Student: What is the target, and where does the binder sit?

Tutor: It is a TusA-related sulfurtransferase from Aquificota, possibly a single domain of the protein. The site spans a strand near its N-terminus, the adjoining loops, a helix and neighbouring strands. Every structure and binding effect here is computed, not measured.

Student: The target sequence is: MAENLENINPDIVHDATGTYCPIPITELAKVVKQAKTGQIIELQADDEGAIQDVPAWCETTGNEYLGYIDEDGLLRFFVRKTQE

The starting binder, a nanobody, is: QVQLVESGGGLVQAGGSLRLACIASGRTISDYAVAWFRQAPGKEREFVAAITRRRGRPYYGESVKGRFTISRDNAKNTVYLQMNRLKPEDTAVYFCAAGEYLPFKGVESDDDIFWGQGTQVTVSS

In silico complex, binder last:
């Protein structure tokens, strides 16, 4: 089921801009570990590699990838913690 | 460890304005996302506004959107909350909080979130 990303209210927002692979993913993992199951995390990055890396990380770890918004080079990724 | 001190609270008439400051020491505020919360007597703490650490993207609670503006001044190690068109229901103790990320709701651990002591805002009708 596709969600309207503009209407998502994230529970946690983390700004990982100004970094490159693998740092945005390493930081996503840290934030998801601190989240409660069911919470939505918005990870922000400006490394285009994250476009492929975030959904791959979600598939590997069993968390739900909701998609991303490109806001003039600010990539806003939405992930729901479903593991646990 | 970062220490946060809020200032700028006080008594103001409805329709007036105040500017709150969240002044950091011990660490530079530019390493942190900063959020403002408020708590009125007998109510749960409410999210007010937040700003991300690097891009400085603002987020607002629905009840303050369009009236409040959050900004950061890294040269002064300070995050501001400009509060315009104040209403009696804005009366509360306002707290700033700093962390690597912005938790708008609870997390499994909040050991990495640093809180100020709060500043009182009172809006009279």
């Amino acid at each position: 089921m596709a969600e309207n990303l503009e209407n998502i209210n994230p529970d946690i927002v983390h700004d990982a801009t100004g970094t490159y692979c693998p740092i945005p993913i390493t930081e996503l993992a840290k934030v998801v570990k601190q989240a409660k199951t069911g919470q939505i995390i918005e990870l922000q990055a400006d490394d285009e590699g994250a476009i492929q890396d975030v959904p791959a990380w979600c598939e590997t770890t069993g968390n739900e990838y909701l998609g991303y918004i490109d806001e003039d080079g600010l990539l806003r990724f939405f992930v729901r913690k479903t593991q646990e | 460890q970062v220490q946060l001190v809020e200032s700028g609270g006080g008594l103001v008439q409805a329709g007036g304005s105040l500017r709150l400051a969240c002044i950091a020491s011990g660490r530079t505020i530019s390493d942190y996302a900063v959020a403002w919360f408020r708590q009125a007597p007998g109510k749960e703490r409410e999210f007010v506004a937040a700003i991300t650490r690097r891009r400085g993207r603002p987020y607002y609670g629905e009840s303050v959107k369009g009236r409040f503006t959050i900004s950061r001044d890294n040269a002064k190690n300070t995050v501001y909350l400009q509060m315009n068109r104040l209403k009696p229901e804005d009366t509360a103790v306002y707290f700033c909080a700093a962390g690597e990320y912005l938790p708008f709701k609870g997390v499994e651990s909040d050991d990495d979130i640093f809180w100020g002591q709060g500043t009182q805002v009172t809006v009279s009708s």

How do they meet?

Tutor: With each chain numbered sequentially, not by an antibody scheme, the binder's CDR2 loop reaches target Asp15, Thr17, Glu27 and residues of the sheet. Its CDR3 runs along target Pro10 to His14 and touches the helix. Mutations are always in the binder, and each round is compared with the current lead, initially this starting design.

Student: Up, down, or flat: binding after Y59Q?

Tutor: Far down, by prediction. Tyr59 in CDR2 rests against target Val13 and hydrogen-bonds to Glu42 and Gln44. With glutamine, no reliable bound structure emerges. It can form hydrogen bonds too, but presumably lacks the reach and ring surface to do both jobs.

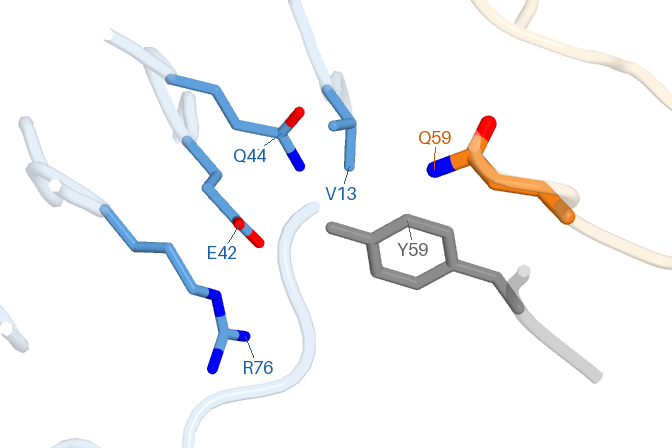
Y59Q beside target Val13, Glu42, Gln44 and Arg76, with the old side chain gray, the new one orange and target residues blue. Dashes in these pictures mark polar contacts in a single prediction; a bond that most other predictions lack is treated as absent in the text.

Student: Is the interaction with the target likely to be reinforced by R57Y?

Tutor: No, likely undermined. Arg57 in CDR2 forms a salt bridge with target Glu71 and lies against Arg76 despite their like charges. Tyrosine hydrogen-bonds to both and packs against them and Leu74, while binder Arg55 loses touch with Thr17. The added contacts apparently don't repay the lost salt bridge.

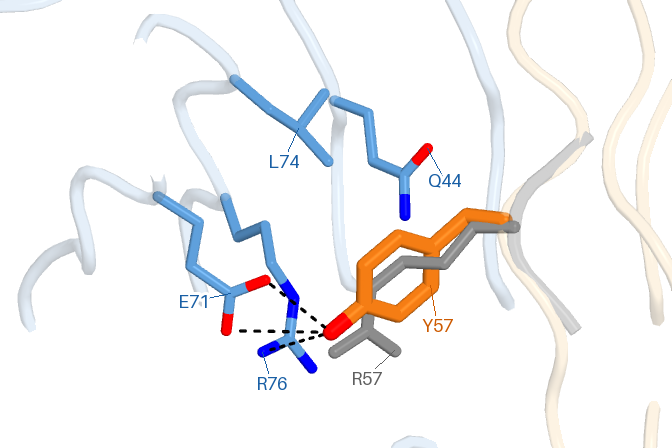
R57Y with target Gln44, Glu71, Leu74 and Arg76.

Student: What's the verdict on R57D?

Tutor: Very unfavourable, with much weaker predicted binding. Aspartate might seem a good partner for target Arg76, but the complex can no longer be modelled with confidence. It is probably too short, and it brings negative charge where Arg57 paired with Glu71.

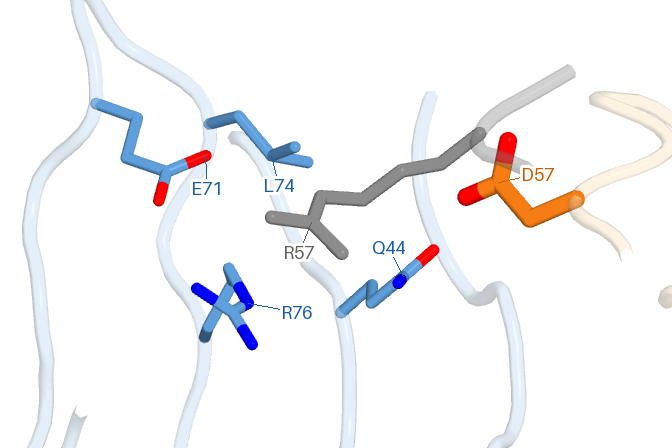
R57D among target Gln44, Glu71, Leu74 and Arg76.

Student: Categorise V107M: affinity-enhancing, affinity-reducing, or affinity-neutral.

Tutor: Affinity-reducing, as modelled. Val107 in CDR3 has no consistent contact with the target, whereas methionine reaches Ile12 and Gln34. Those gains don't explain the decline, so touching more of the target is no guarantee of improvement.

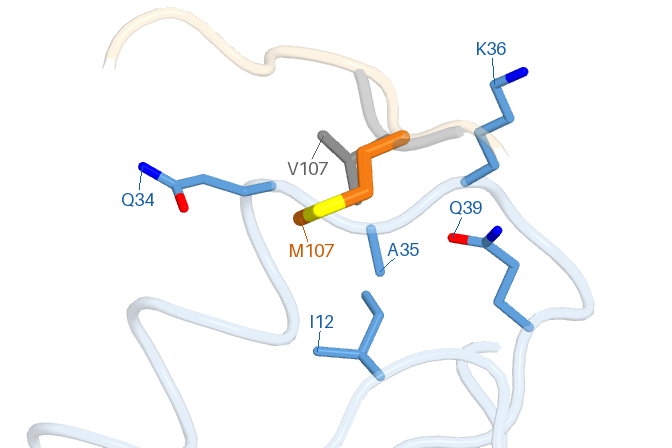
V107M near target Ile12, Gln34, Ala35, Lys36 and Gln39.

Student: Does binding go up, down, or stay flat after R57L?

Tutor: The prediction is sharply down, and the binder finds no dependable placement. Leucine removes the repulsion with target Arg76, but offers Glu71 neither charge nor a hydrogen bond. That polar partnership seems to matter more.

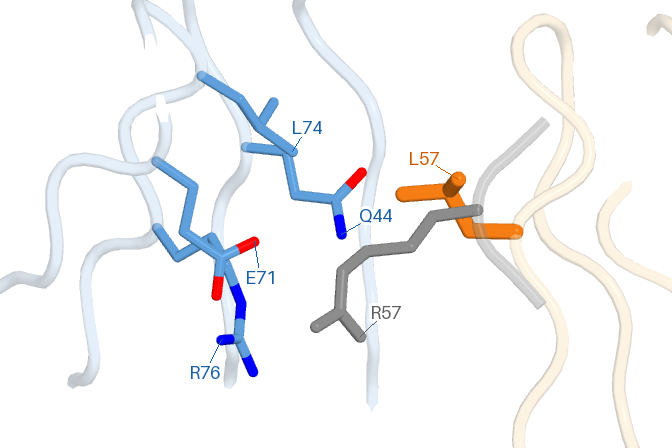
R57L with target Gln44, Glu71, Leu74 and Arg76.

Student: Is F104I likely to reinforce the interaction?

Tutor: Yes, likely reinforced, and it joins the current lead. Phe104 in CDR3 covers target Pro10, Asp11 and Val13, and pairs backbone to backbone with Asp11. Isoleucine keeps that bond and packs only against Asp11, while binder Lys105 gains its own backbone bond to Asp11. Beta-branched residues favour extended backbones, which may help the loop line up here.

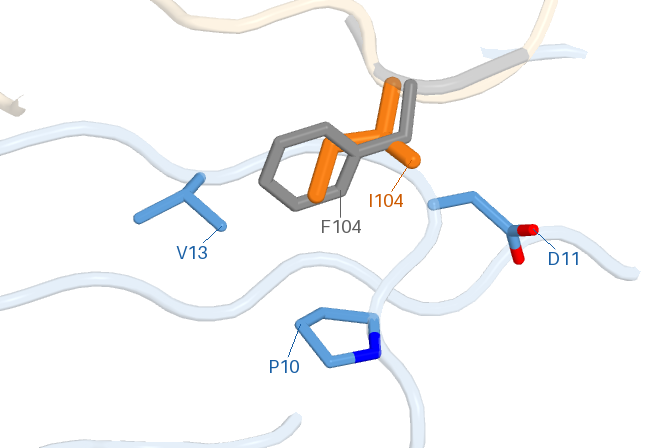
F104I beside target Pro10, Asp11 and Val13.

Student: And the verdict on E108L?

Tutor: Unfavourable, with weaker binding expected. In the current lead, Glu108 of CDR3 makes a backbone hydrogen bond with target Gln34 and lies against Gln34 and Lys36. Leucine contacts Ile12 instead. Binder Ile104 gains Val13, but Gly106 loses its bond to Gln39, Val107 leaves Ile12, and Tyr59 stops packing against Glu42. A greasy side chain seems to pull the loop out of position.

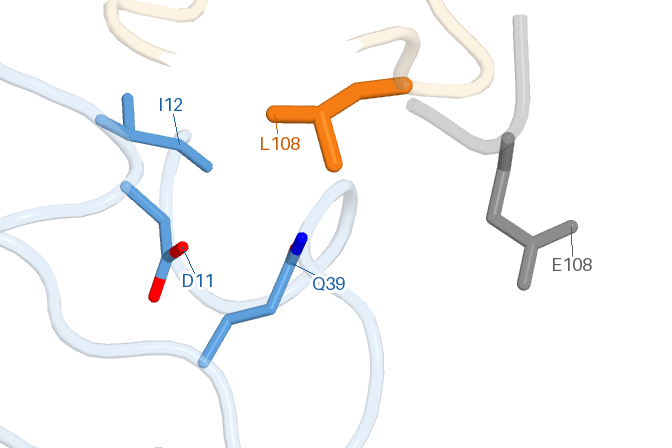
E108L with target Asp11, Ile12 and Gln39, the old binder overlaid on the new pose.

Student: How would you categorise Y101D for affinity?

Tutor: Strongly affinity-reducing, according to the prediction. Tyr101 in CDR3 nestles among target Ile12, His14, Val31 and Gln34. Aspartate keeps Ile12 and hydrogen-bonds to His14, but gives up the two helix residues. Binder Glu108 also stops packing against Gln34, although Arg54 gains a backbone bond to Asp15. A small charged group is probably ill suited to this partly hydrophobic patch.

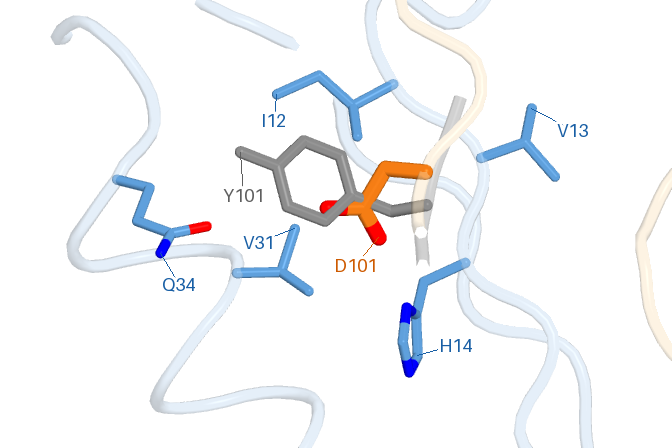
Y101D among target Ile12, Val13, His14, Val31 and Gln34.

Student: Up, down, or flat with R55Y?

Tutor: Predicted up, so the current lead now carries F104I+R55Y. Arg55 in CDR2 forms a salt bridge with target Asp46, packs against Thr17 and Leu74, and bonds through its backbone to Asp15. Tyrosine keeps only the Leu74 and Asp15 contacts, and binder Thr52 gains a hydrogen bond to Asp15. The ring may suit Leu74 and help seat the loop. Evidently this salt bridge is dispensable.

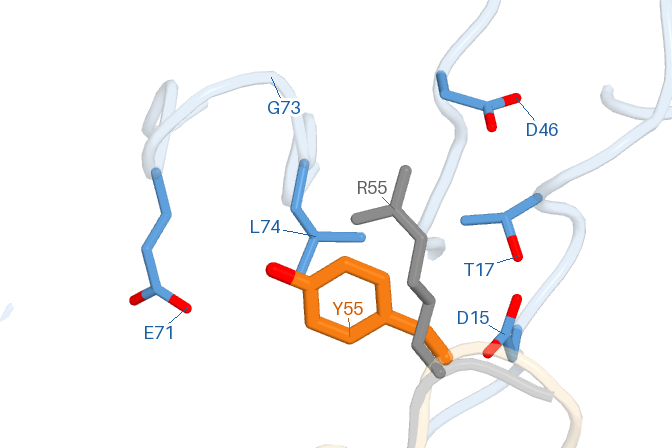
R55Y with target Asp15, Thr17, Asp46, Glu71, Gly73 and Leu74.

Student: Is the interaction likely to be strengthened by T28S?

Tutor: No, likely left as is, and the mutation isn't kept. Neither threonine nor serine at this CDR1 position has a lasting contact with the target, so losing a methyl group plausibly changes little.

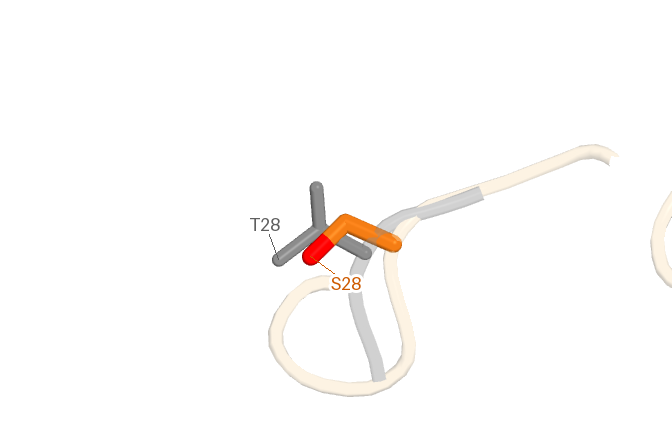
T28S, with no target residue near enough to draw.

Student: What's the verdict on Y101P?

Tutor: Unfavourable: modelled binding weakens. Proline retains the tyrosine's contacts with target Ile12, His14 and Val31, but not Gln34. Binder Glu100 trades its backbone bond to His14 for a bond to the Asp15 backbone, and Thr52 loses its bond to Asp15. Keeping nonpolar contact may be why proline costs less than aspartate did, though its small, rigid ring seems to disturb the loop.

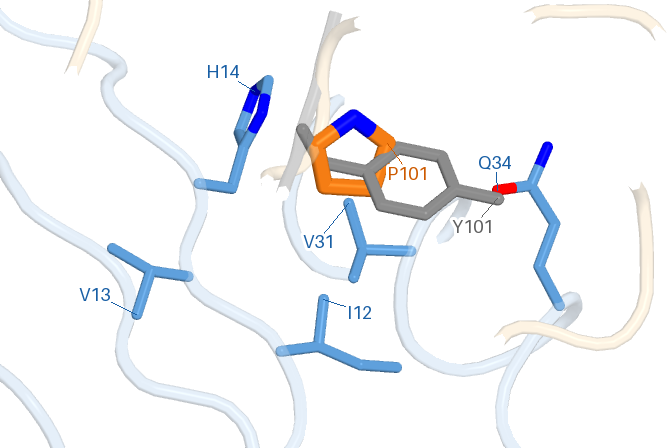
Y101P among target Ile12, Val13, His14, Val31 and Gln34.

Student: Categorise P103F: does it enhance affinity, reduce it, or neither?

Tutor: Affinity-neutral in the predictions, so proline stays. Pro103 in CDR3 only grazes target Asp11, and phenylalanine merely brushes Asp11 and Ile12. Binder Glu100 gains contact with His14 but also sits near the like-charged Glu27. The larger ring appears to find little to hold.

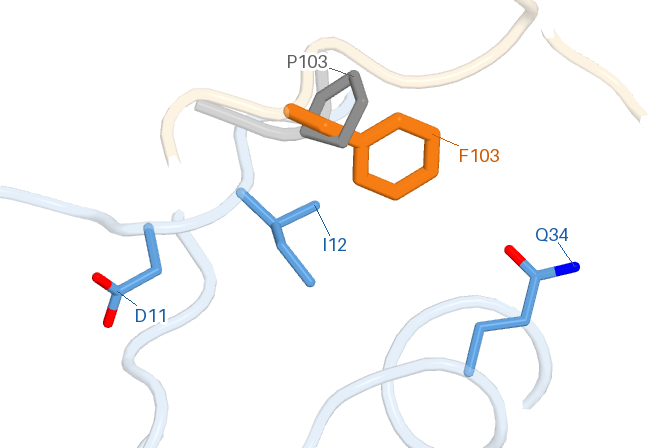
P103F near target Asp11, Ile12 and Gln34.

Student: Binding after R57E: up, down, or flat?

Tutor: Computed to be far down. The salt bridge with target Glu71 becomes a meeting of two negative charges, the packing against Arg76 disappears, and binder Thr52 loses its bond to Asp15. Since the longer acid fares badly too, aspartate's shortness was probably not its only problem.

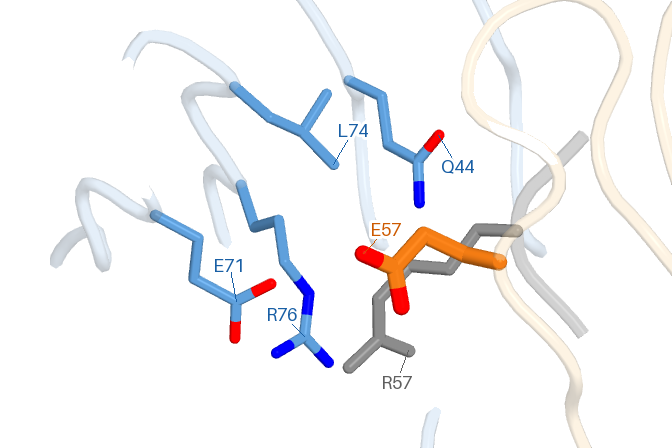
R57E with target Gln44, Glu71, Leu74 and Arg76.

Student: Is L102I likely to reinforce the interaction with the target?

Tutor: Yes, likely reinforced, and it is added to the current lead. Both residues at this CDR3 position pack against target Val13 and pair with its backbone, so the contacts don't explain the gain. Beta branching might steady the strand-like conformation, as suggested for Ile104.

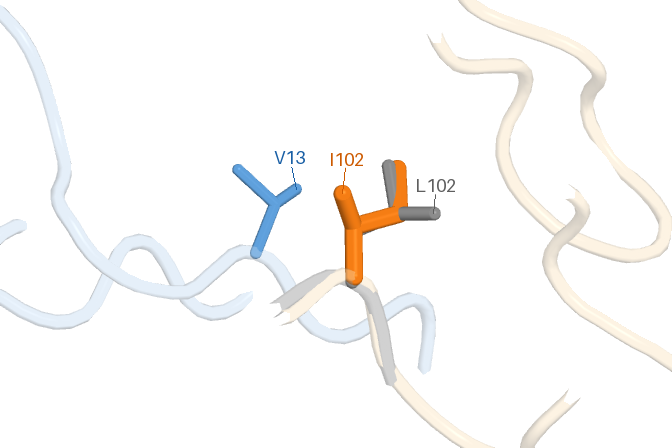
L102I against target Val13.

Student: Your verdict on R54Q?

Tutor: Neutral. Predicted binding is about unchanged, so arginine remains. Arg54 in CDR2 hydrogen-bonds to the backbone of target Thr17. Glutamine instead rests against Thr17 and bonds through its own backbone to Asp15, while binder Tyr101 picks up contact with Gln34. It looks like an even trade, with no need for positive charge.

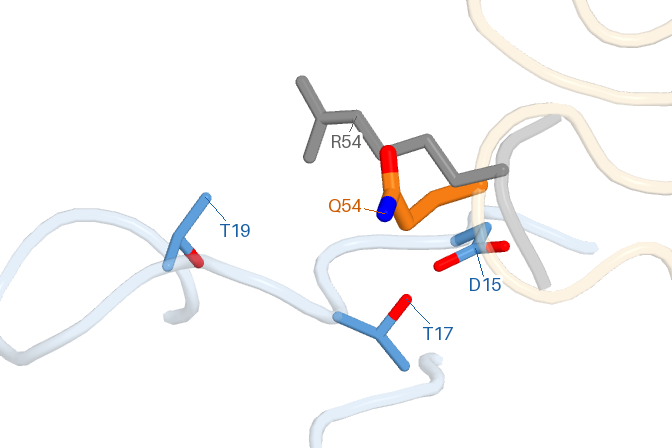
R54Q beside target Asp15, Thr17 and Thr19.

Student: Which affinity category fits S109Y?

Tutor: Affinity-neutral, as computed, and it isn't carried forward. Ser109 in CDR3 hardly reaches target Gln34. Tyrosine packs against it and forms a backbone bond with it, but binder Glu108 loses its packing there. One neighbour seems simply to take over from the other.

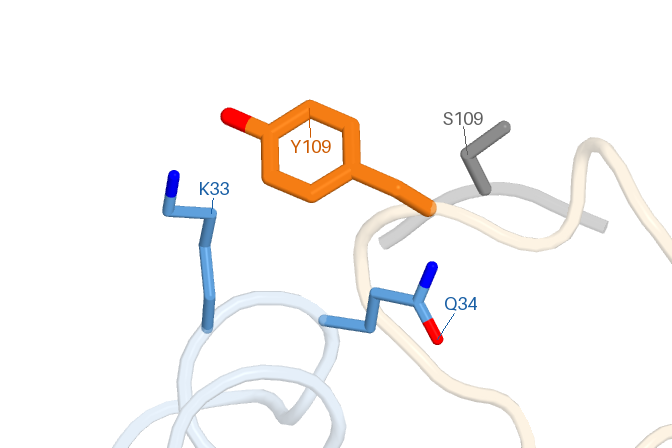
S109Y near target Lys33 and Gln34.

Student: Up, down, or flat after R57I?

Tutor: Steeply down, by prediction. Isoleucine touches target Leu74 but loses arginine's contacts with Glu71 and Arg76. Binder Arg53 and Arg54 gain backbone bonds to Asp15, yet Thr52 lets go of Asp15 and Arg53 loses its salt bridge with Glu27. As with leucine, a nonpolar residue seems unable to anchor CDR2 here.

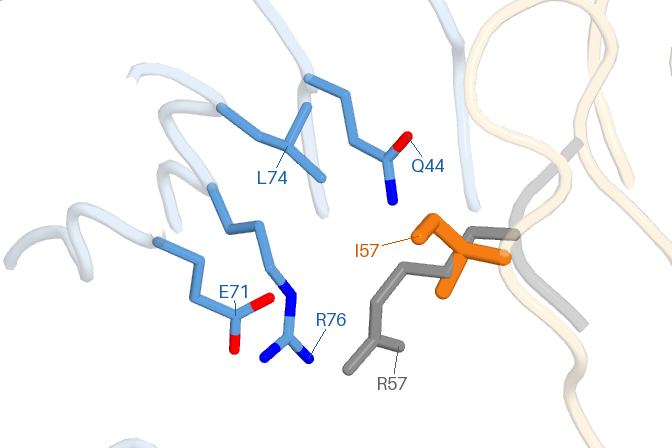
R57I among target Gln44, Glu71, Leu74 and Arg76.

Student: Which design comes out best overall?

Tutor: The one with R55Y+L102I+F104I, which has a confidently modelled interface and is predicted to bind far better than the start.

Its sequence is: QVQLVESGGGLVQAGGSLRLACIASGRTISDYAVAWFRQAPGKEREFVAAITRRYGRPYYGESVKGRFTISRDNAKNTVYLQMNRLKPEDTAVYFCAAGEYIPIKGVESDDDIFWGQGTQVTVSS

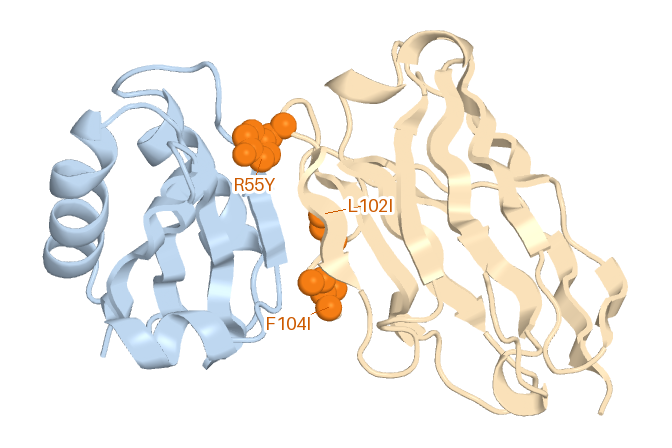
The whole final complex, with the target pale blue, the binder pale orange and side chains that differ from the start as orange spheres.

Student: So what does this target want from a binder?

Tutor: In CDR2, the predictions favour arginine at 57, facing target Glu71. Tyrosine there costs something, and acidic or aliphatic residues cost much more. They favour Tyr59 spanning Val13, Glu42 and Gln44, and tyrosine over arginine at 55, against Leu74. Binder Thr52 and Arg53 hold target Asp15, with Arg53 also pairing with Glu27, though neither was varied.

In CDR3, they favour isoleucine at 102 and 104, where the backbone pairs with target Val13 and Asp11, along with the Tyr101 ring against Ile12 and His14, and Glu108 beside Gln34 and Lys36. They argue against glutamine at 59, aspartate or proline at 101, methionine at 107 and leucine at 108. The swaps at 28, 54, 103 and 109 make little predicted difference. Overall, preserving the backbone pairing and the key polar partners appears to count for more than adding contacts.